# Nanobody swaps against UPF0235 protein VMP03_15980

The target was the bacterial UPF0235 protein VMP03_15980, possibly a single domain of it.

Target sequence: MAGEGVWRVGGDLLLDVRLTPRADRDRIDGPSTLSDDATVLAVRVRAVPEDGKANAALTMLLAKALGLPKSRVTLETGATQRRKTLRIADADDAVEAAVRALLAR

Starting nanobody (VHH): QVQLVESGGGSVQPGESLRLSCQASGRIFRFLTMAWYRQAPGKQRELVARISTDGSTTYGDSAWGRFTISRDNTRNTVYLQMTSLNVEDTAVYYCNGEFRFPGDPDLVVDYWGRGTQVTVSS

The site lay along an alanine-rich target helix, from D93 to the loop residue R105, and took in A65 and L66 on another helix. The nanobody reached it with CDR1 and CDR3. Numbering is sequential along each chain, not by an antibody scheme.

All structures and binding outcomes here were computed, and none was measured. Each mutant carried swaps in the binder and was compared with the running best, which changed only when a mutant beat it.

## G103→L and L107→S

In CDR3, G103 made a backbone hydrogen bond with target A65, and L107 rested on target L102 and R105. For binding to the target, this pair was predicted to be very harmful. No reliable pose emerged. Leucine may have restricted the loop backbone, while serine offered little nonpolar surface.

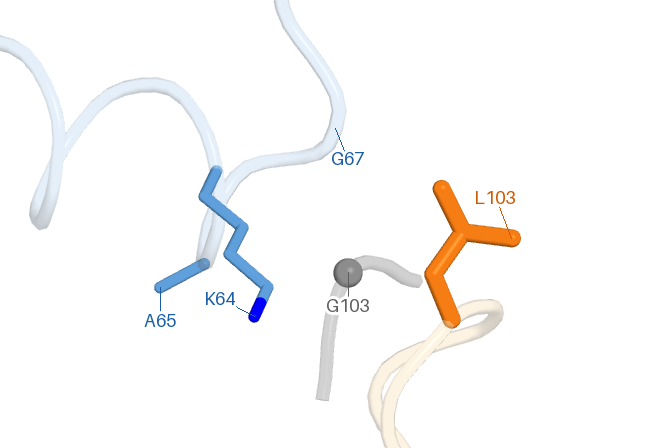
G103→L laid onto the earlier pose near target K64, A65 and G67, with the old side chain gray, the new one orange and target residues blue. Here and below, any dashes link polar atoms that lie close in one sampled model; the discussion ignores those that don't recur across predictions.

## F31→R and F101→V

F31 in CDR1 lay against target D93, A94 and A97, while F101 in CDR3 covered target A98, A101 and L102. Honestly, this mutant looked like a big step backward in predicted binding. Its placement was uncertain. A charged group probably suited the alanines poorly, and valine may have been too short.

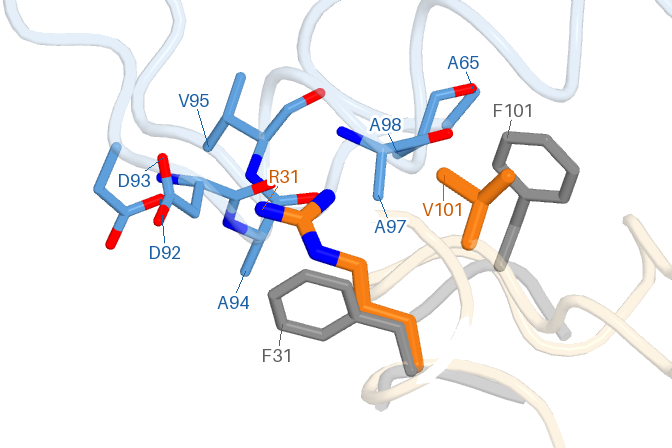
F31→R and F101→V laid onto the earlier pose, near target A65, D93, A94, A97 and A98.

## I28→M and Y111→W

The binder's I28 in CDR1 only grazed target A97 and A101, and Y111 in CDR3 leaned on target A104. For this variant, the predicted affinity improved, and it became the running best. M28 settled against both alanines, and W111 spanned target A101 and A104. Alanines leave a helix surface open, so the longer and broader side chains likely covered it better, though their shares were not separated.

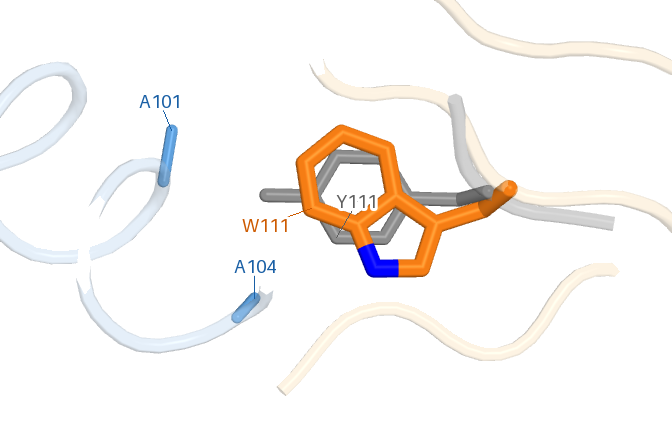
Y111→W beside target A101 and A104.

## F31→Y and G103→L

F31 sat on target D93, A94 and A97, and G103 now just brushed target K64 and A65. With the running best as the baseline, these swaps lowered predicted affinity. Y31 kept the same partners and L103 met target K64, but binder R30 lost its salt bridge to target D93, and binder P102 left target L66. Added bulk may have nudged both loops.

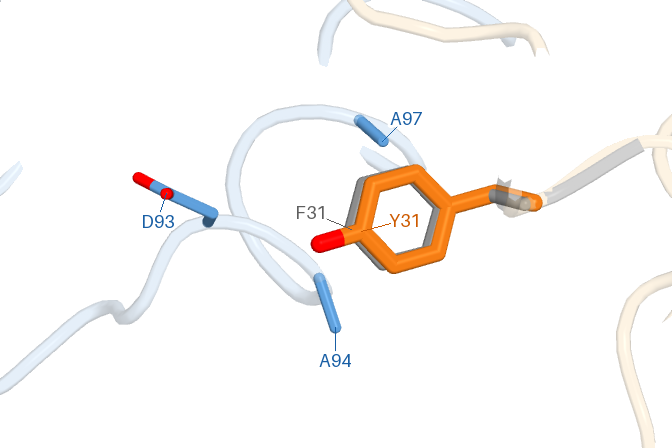
F31→Y beside target D93, A94 and A97.

## F31→Y and F101→L

F31 touched target D93, A94 and A97, and F101 touched target A98, A101 and L102. For binding, the combination was modelled as harmful. Y31 held its contacts, but L101 no longer reached target A101, and R30's salt bridge to target D93 vanished again. That repeated loss suggested the tyrosine hydroxyl was disturbing its surroundings.

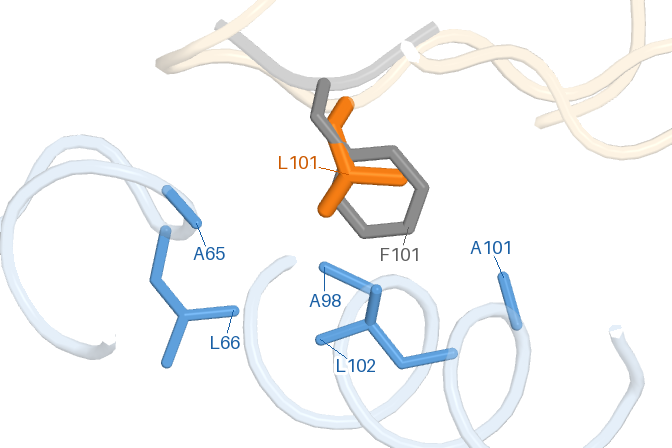
F101→L among target A65, L66, A98, A101 and L102.

## F99→P and V109→P

In CDR3, F99 covered target A97, A98 and A101, and V109 lay against target R105. The mutant looked like a major step backward in predicted binding, with no dependable pose. Proline constrains the backbone and removes an amide hydrogen, so these swaps may have distorted the loop.

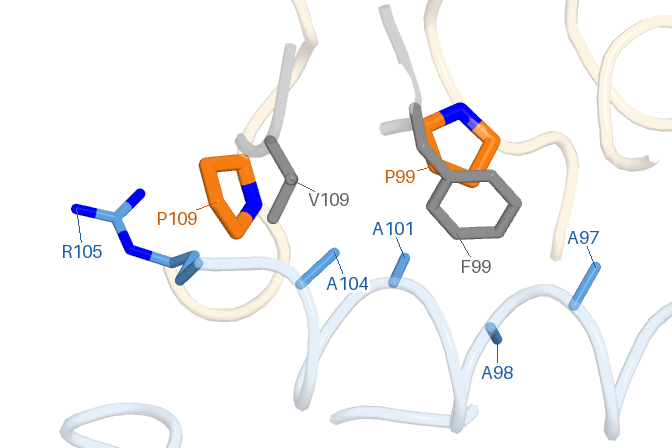
V109→P and F99→P near target A97, A98, A101, A104 and R105.

## F31→Y and W111→Y

F31 contacted target D93, A94 and A97, while W111 bridged target A101 and A104. The computed affinity of this variant declined. Y31 added a hydrogen bond to the backbone of target A94, yet R30's salt bridge was lost, as in every Y31 mutant. Y111 only skimmed its alanines. The new bond apparently did not make up for those losses.

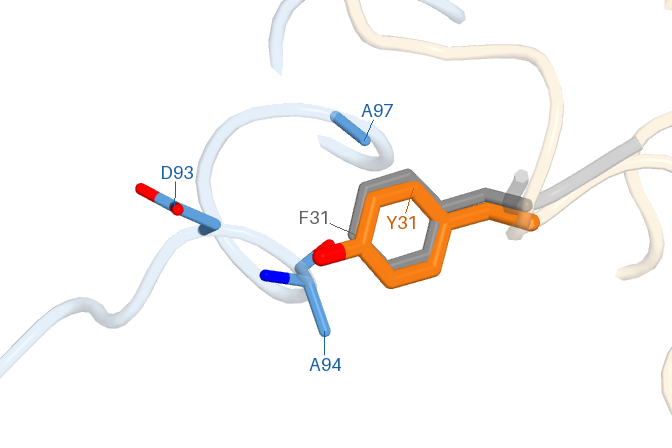
F31→Y with target D93, A94 and A97.

## M28→I and R30→S

M28 rested on target A97 and A101, and R30 formed a salt bridge with target D93. Against the running best, the swaps lowered predicted affinity. Isoleucine kept only target A97, and S30 found no lasting partner. Lost reach and lost charge pairing were both plausible causes.

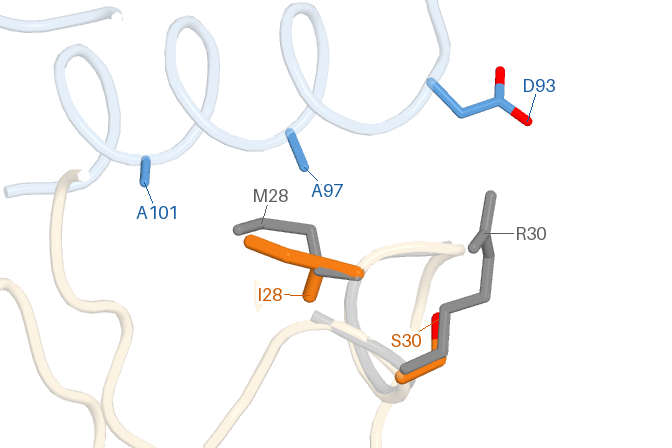
M28→I and R30→S near target D93, A97 and A101.

## F31→W and F99→Y

F31 lay on target D93, A94 and A97, and F99 on target A97, A98 and A101. For binding to the target, enlarging both was predicted to be harmful. W31 kept its partners, but Y99 lost target A97, and binder R27 came close to target R100. The larger side chains may have shifted CDR1 enough to make those positive charges repel.

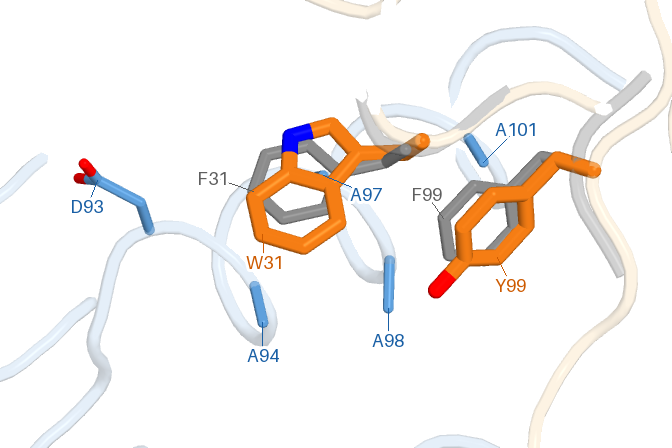
F31→W and F99→Y beside target D93, A94, A97, A98 and A101.

## R27→K and L107→A

R27 in CDR1 formed a salt bridge with target D93, and L107 leaned on target R105. Honestly, the modelled binding looked like a long step backward. The pose moved, and binder F101 lost target A98. K27 touched target D93 and A94 without a salt bridge, while A107 hardly reached target R105. Loosening opposite ends of the site probably let the binder slide.

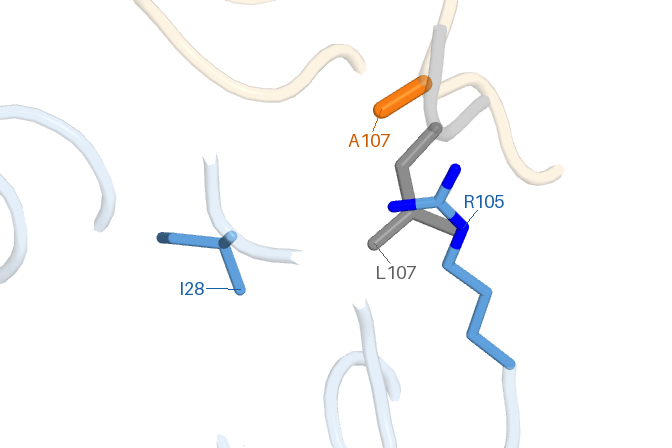
L107→A near target I28 and R105, with the old binder laid onto the new pose.

## L107→M and V109→T

Both L107 and V109 lay against target R105. For this variant, the predicted affinity improved, making it the running best. M107 kept that contact. T109 touched target A101, A104 and R105 and hydrogen-bonded to the A101 backbone. Threonine is shaped like valine but carries a hydroxyl, which likely added a bond without costing packing, although methionine may also have helped.

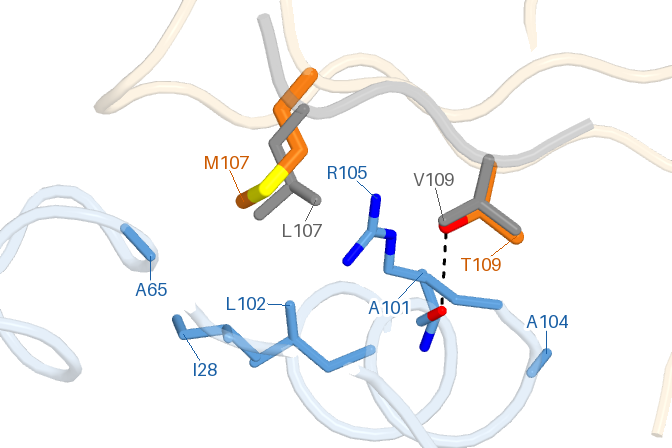
V109→T and L107→M among target I28, A65, A101, L102, A104 and R105.

## F31→W and F99→I

F31 met target D93, A94 and A97, beside F99 on target A97, A98 and A101. With the running best as the baseline, the pair sharply lowered predicted affinity. No trustworthy pose was found. W31 had been accommodated alongside Y99, so isoleucine, which branches next to the backbone, was a suspect, though the surrounding design had changed too.

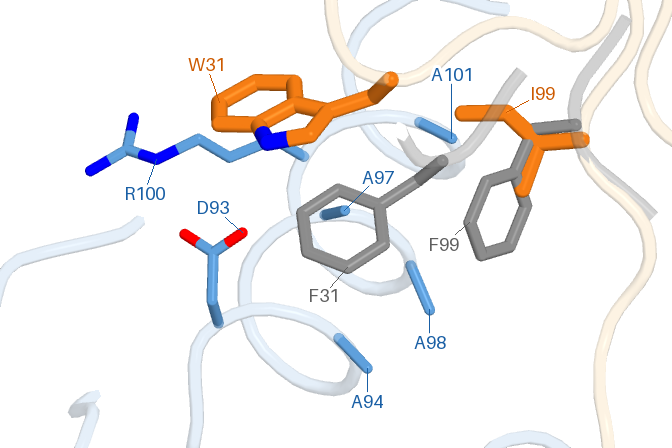
F31→W and F99→I near target D93, A94, A97, A98, R100 and A101.

## F101→L and T109→S

F101 covered target A98, A101 and L102. T109 contacted target A101, A104 and R105, with a hydrogen bond to the A101 backbone. For binding, these swaps were computed to be very harmful. L101 traded target A101 for A65. S109 kept the hydrogen bond but lost target A104 and R105, suggesting that threonine's methyl group mattered. The contacts did not fully explain so large a drop.

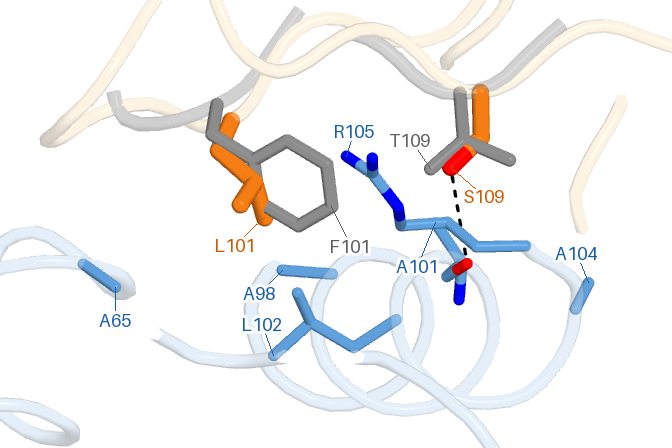
F101→L and T109→S among target A65, A98, A101, L102, A104 and R105.

## F99→L and F101→M

F99 sat on target A97, A98 and A101, and F101 on target A98, A101 and L102. This mutant looked like an improvement in predicted binding and became the running best. L99 kept the same partners, M101 retained target A98 and L102, and binder P102 gained target A98. Slimmer side chains may have let the loop settle closer. L101 had also lost target A101 but appeared only in poorer mutants, so methionine's flexibility or its pairing with L99 may have mattered.

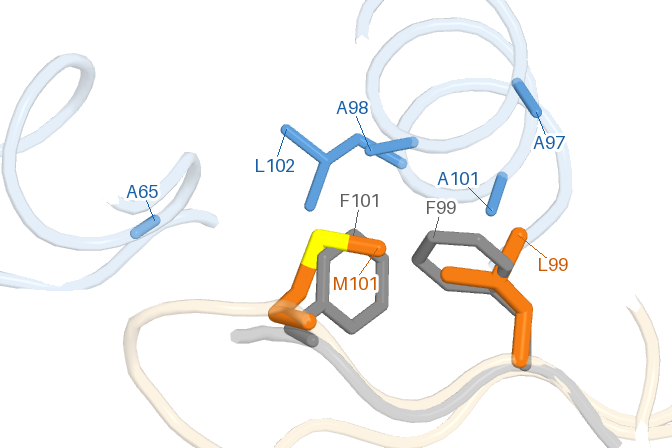
F101→M and F99→L beside target A65, A97, A98, A101 and L102.

## F31→L and P102→L

F31 rested on target D93, A94 and A97, and P102 in CDR3 on target L66 and A98. The expected affinity of this variant declined steeply, and its pose was unresolved. Losing the flat aromatic ring, the proline's hold on loop shape, or both could have been responsible.

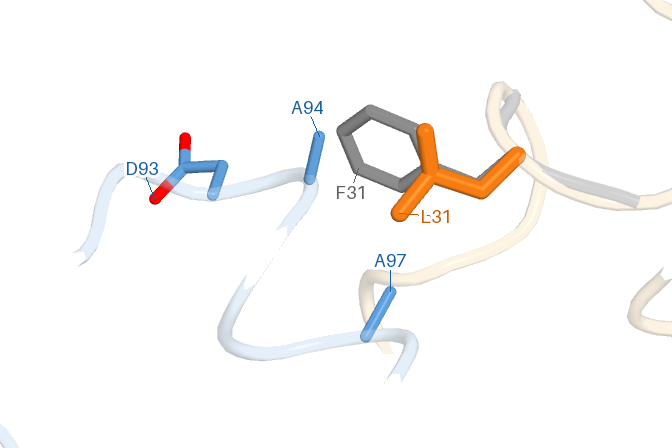
F31→L laid onto the earlier pose at target D93, A94 and A97.

## M28→L and P102→Y

M28 touched target A97 and A101, and P102 touched target L66 and A98. Relative to the running best, the swaps greatly lowered predicted affinity. No convincing pose remained. Leucine may have lacked methionine's reach, and tyrosine may have crowded the site or unsettled the loop.

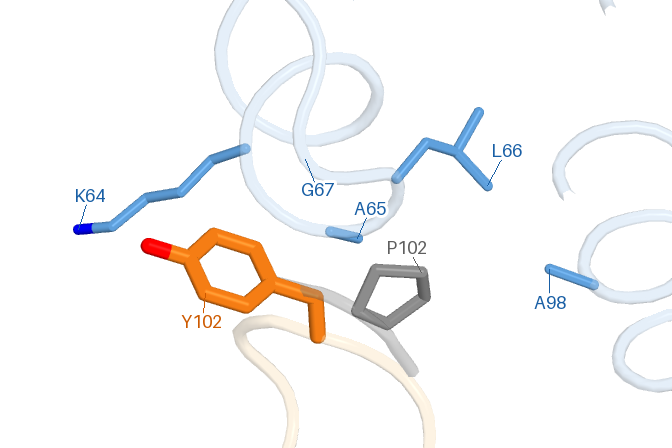
P102→Y near target K64, A65, L66, G67 and A98.

## The overall best design

The best design was the F99→L and F101→M mutant, which also carried I28→M, Y111→W, L107→M and V109→T. It was predicted to bind far better than the start, with a confidently modelled interface.

Final sequence: QVQLVESGGGSVQPGESLRLSCQASGRMFRFLTMAWYRQAPGKQRELVARISTDGSTTYGDSAWGRFTISRDNTRNTVYLQMTSLNVEDTAVYYCNGELRMPGDPDMVTDWWGRGTQVTVSS

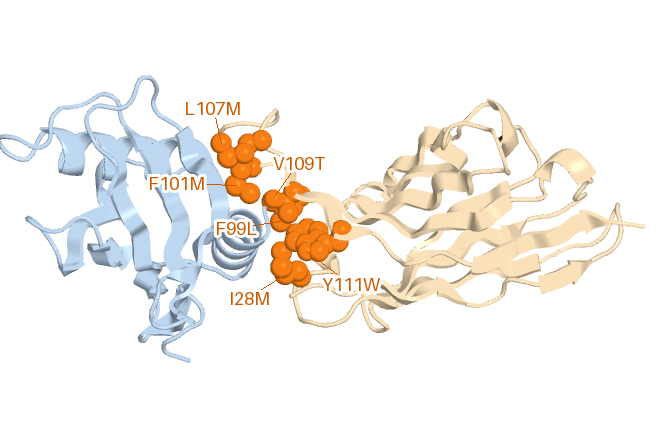
The whole final complex, with the target pale blue, the binder pale orange and side chains that differ from the start as orange spheres.

## What this target wants from a binder

The predictions favored nonpolar cover along the target's alanine-rich helix. Binder M28, F31, L99 and W111 shared its surface from A94 to A104. Binder M101 covered target A98 and L102, and M107 reached target I28 and R105. Shape seemed to matter more than size, with flexible aliphatic chains favored at binder positions 28, 99, 101 and 107, and aromatic rings at 31 and 111.

They also favored polar anchors: binder R27 and R30 paired with target D93, G103 bonded to the backbone of target A65, and T109 bonded to that of target A101 while packing with its methyl group. The compact binder P102 fitted against target L66 and A98.

The predictions argued against replacing binder F31, P102, G103 or either anchoring arginine, adding prolines at 99 and 109, using valine or leucine at 101, and shrinking 107 or 109. Because swaps always came in pairs, each single-position preference remained an inference.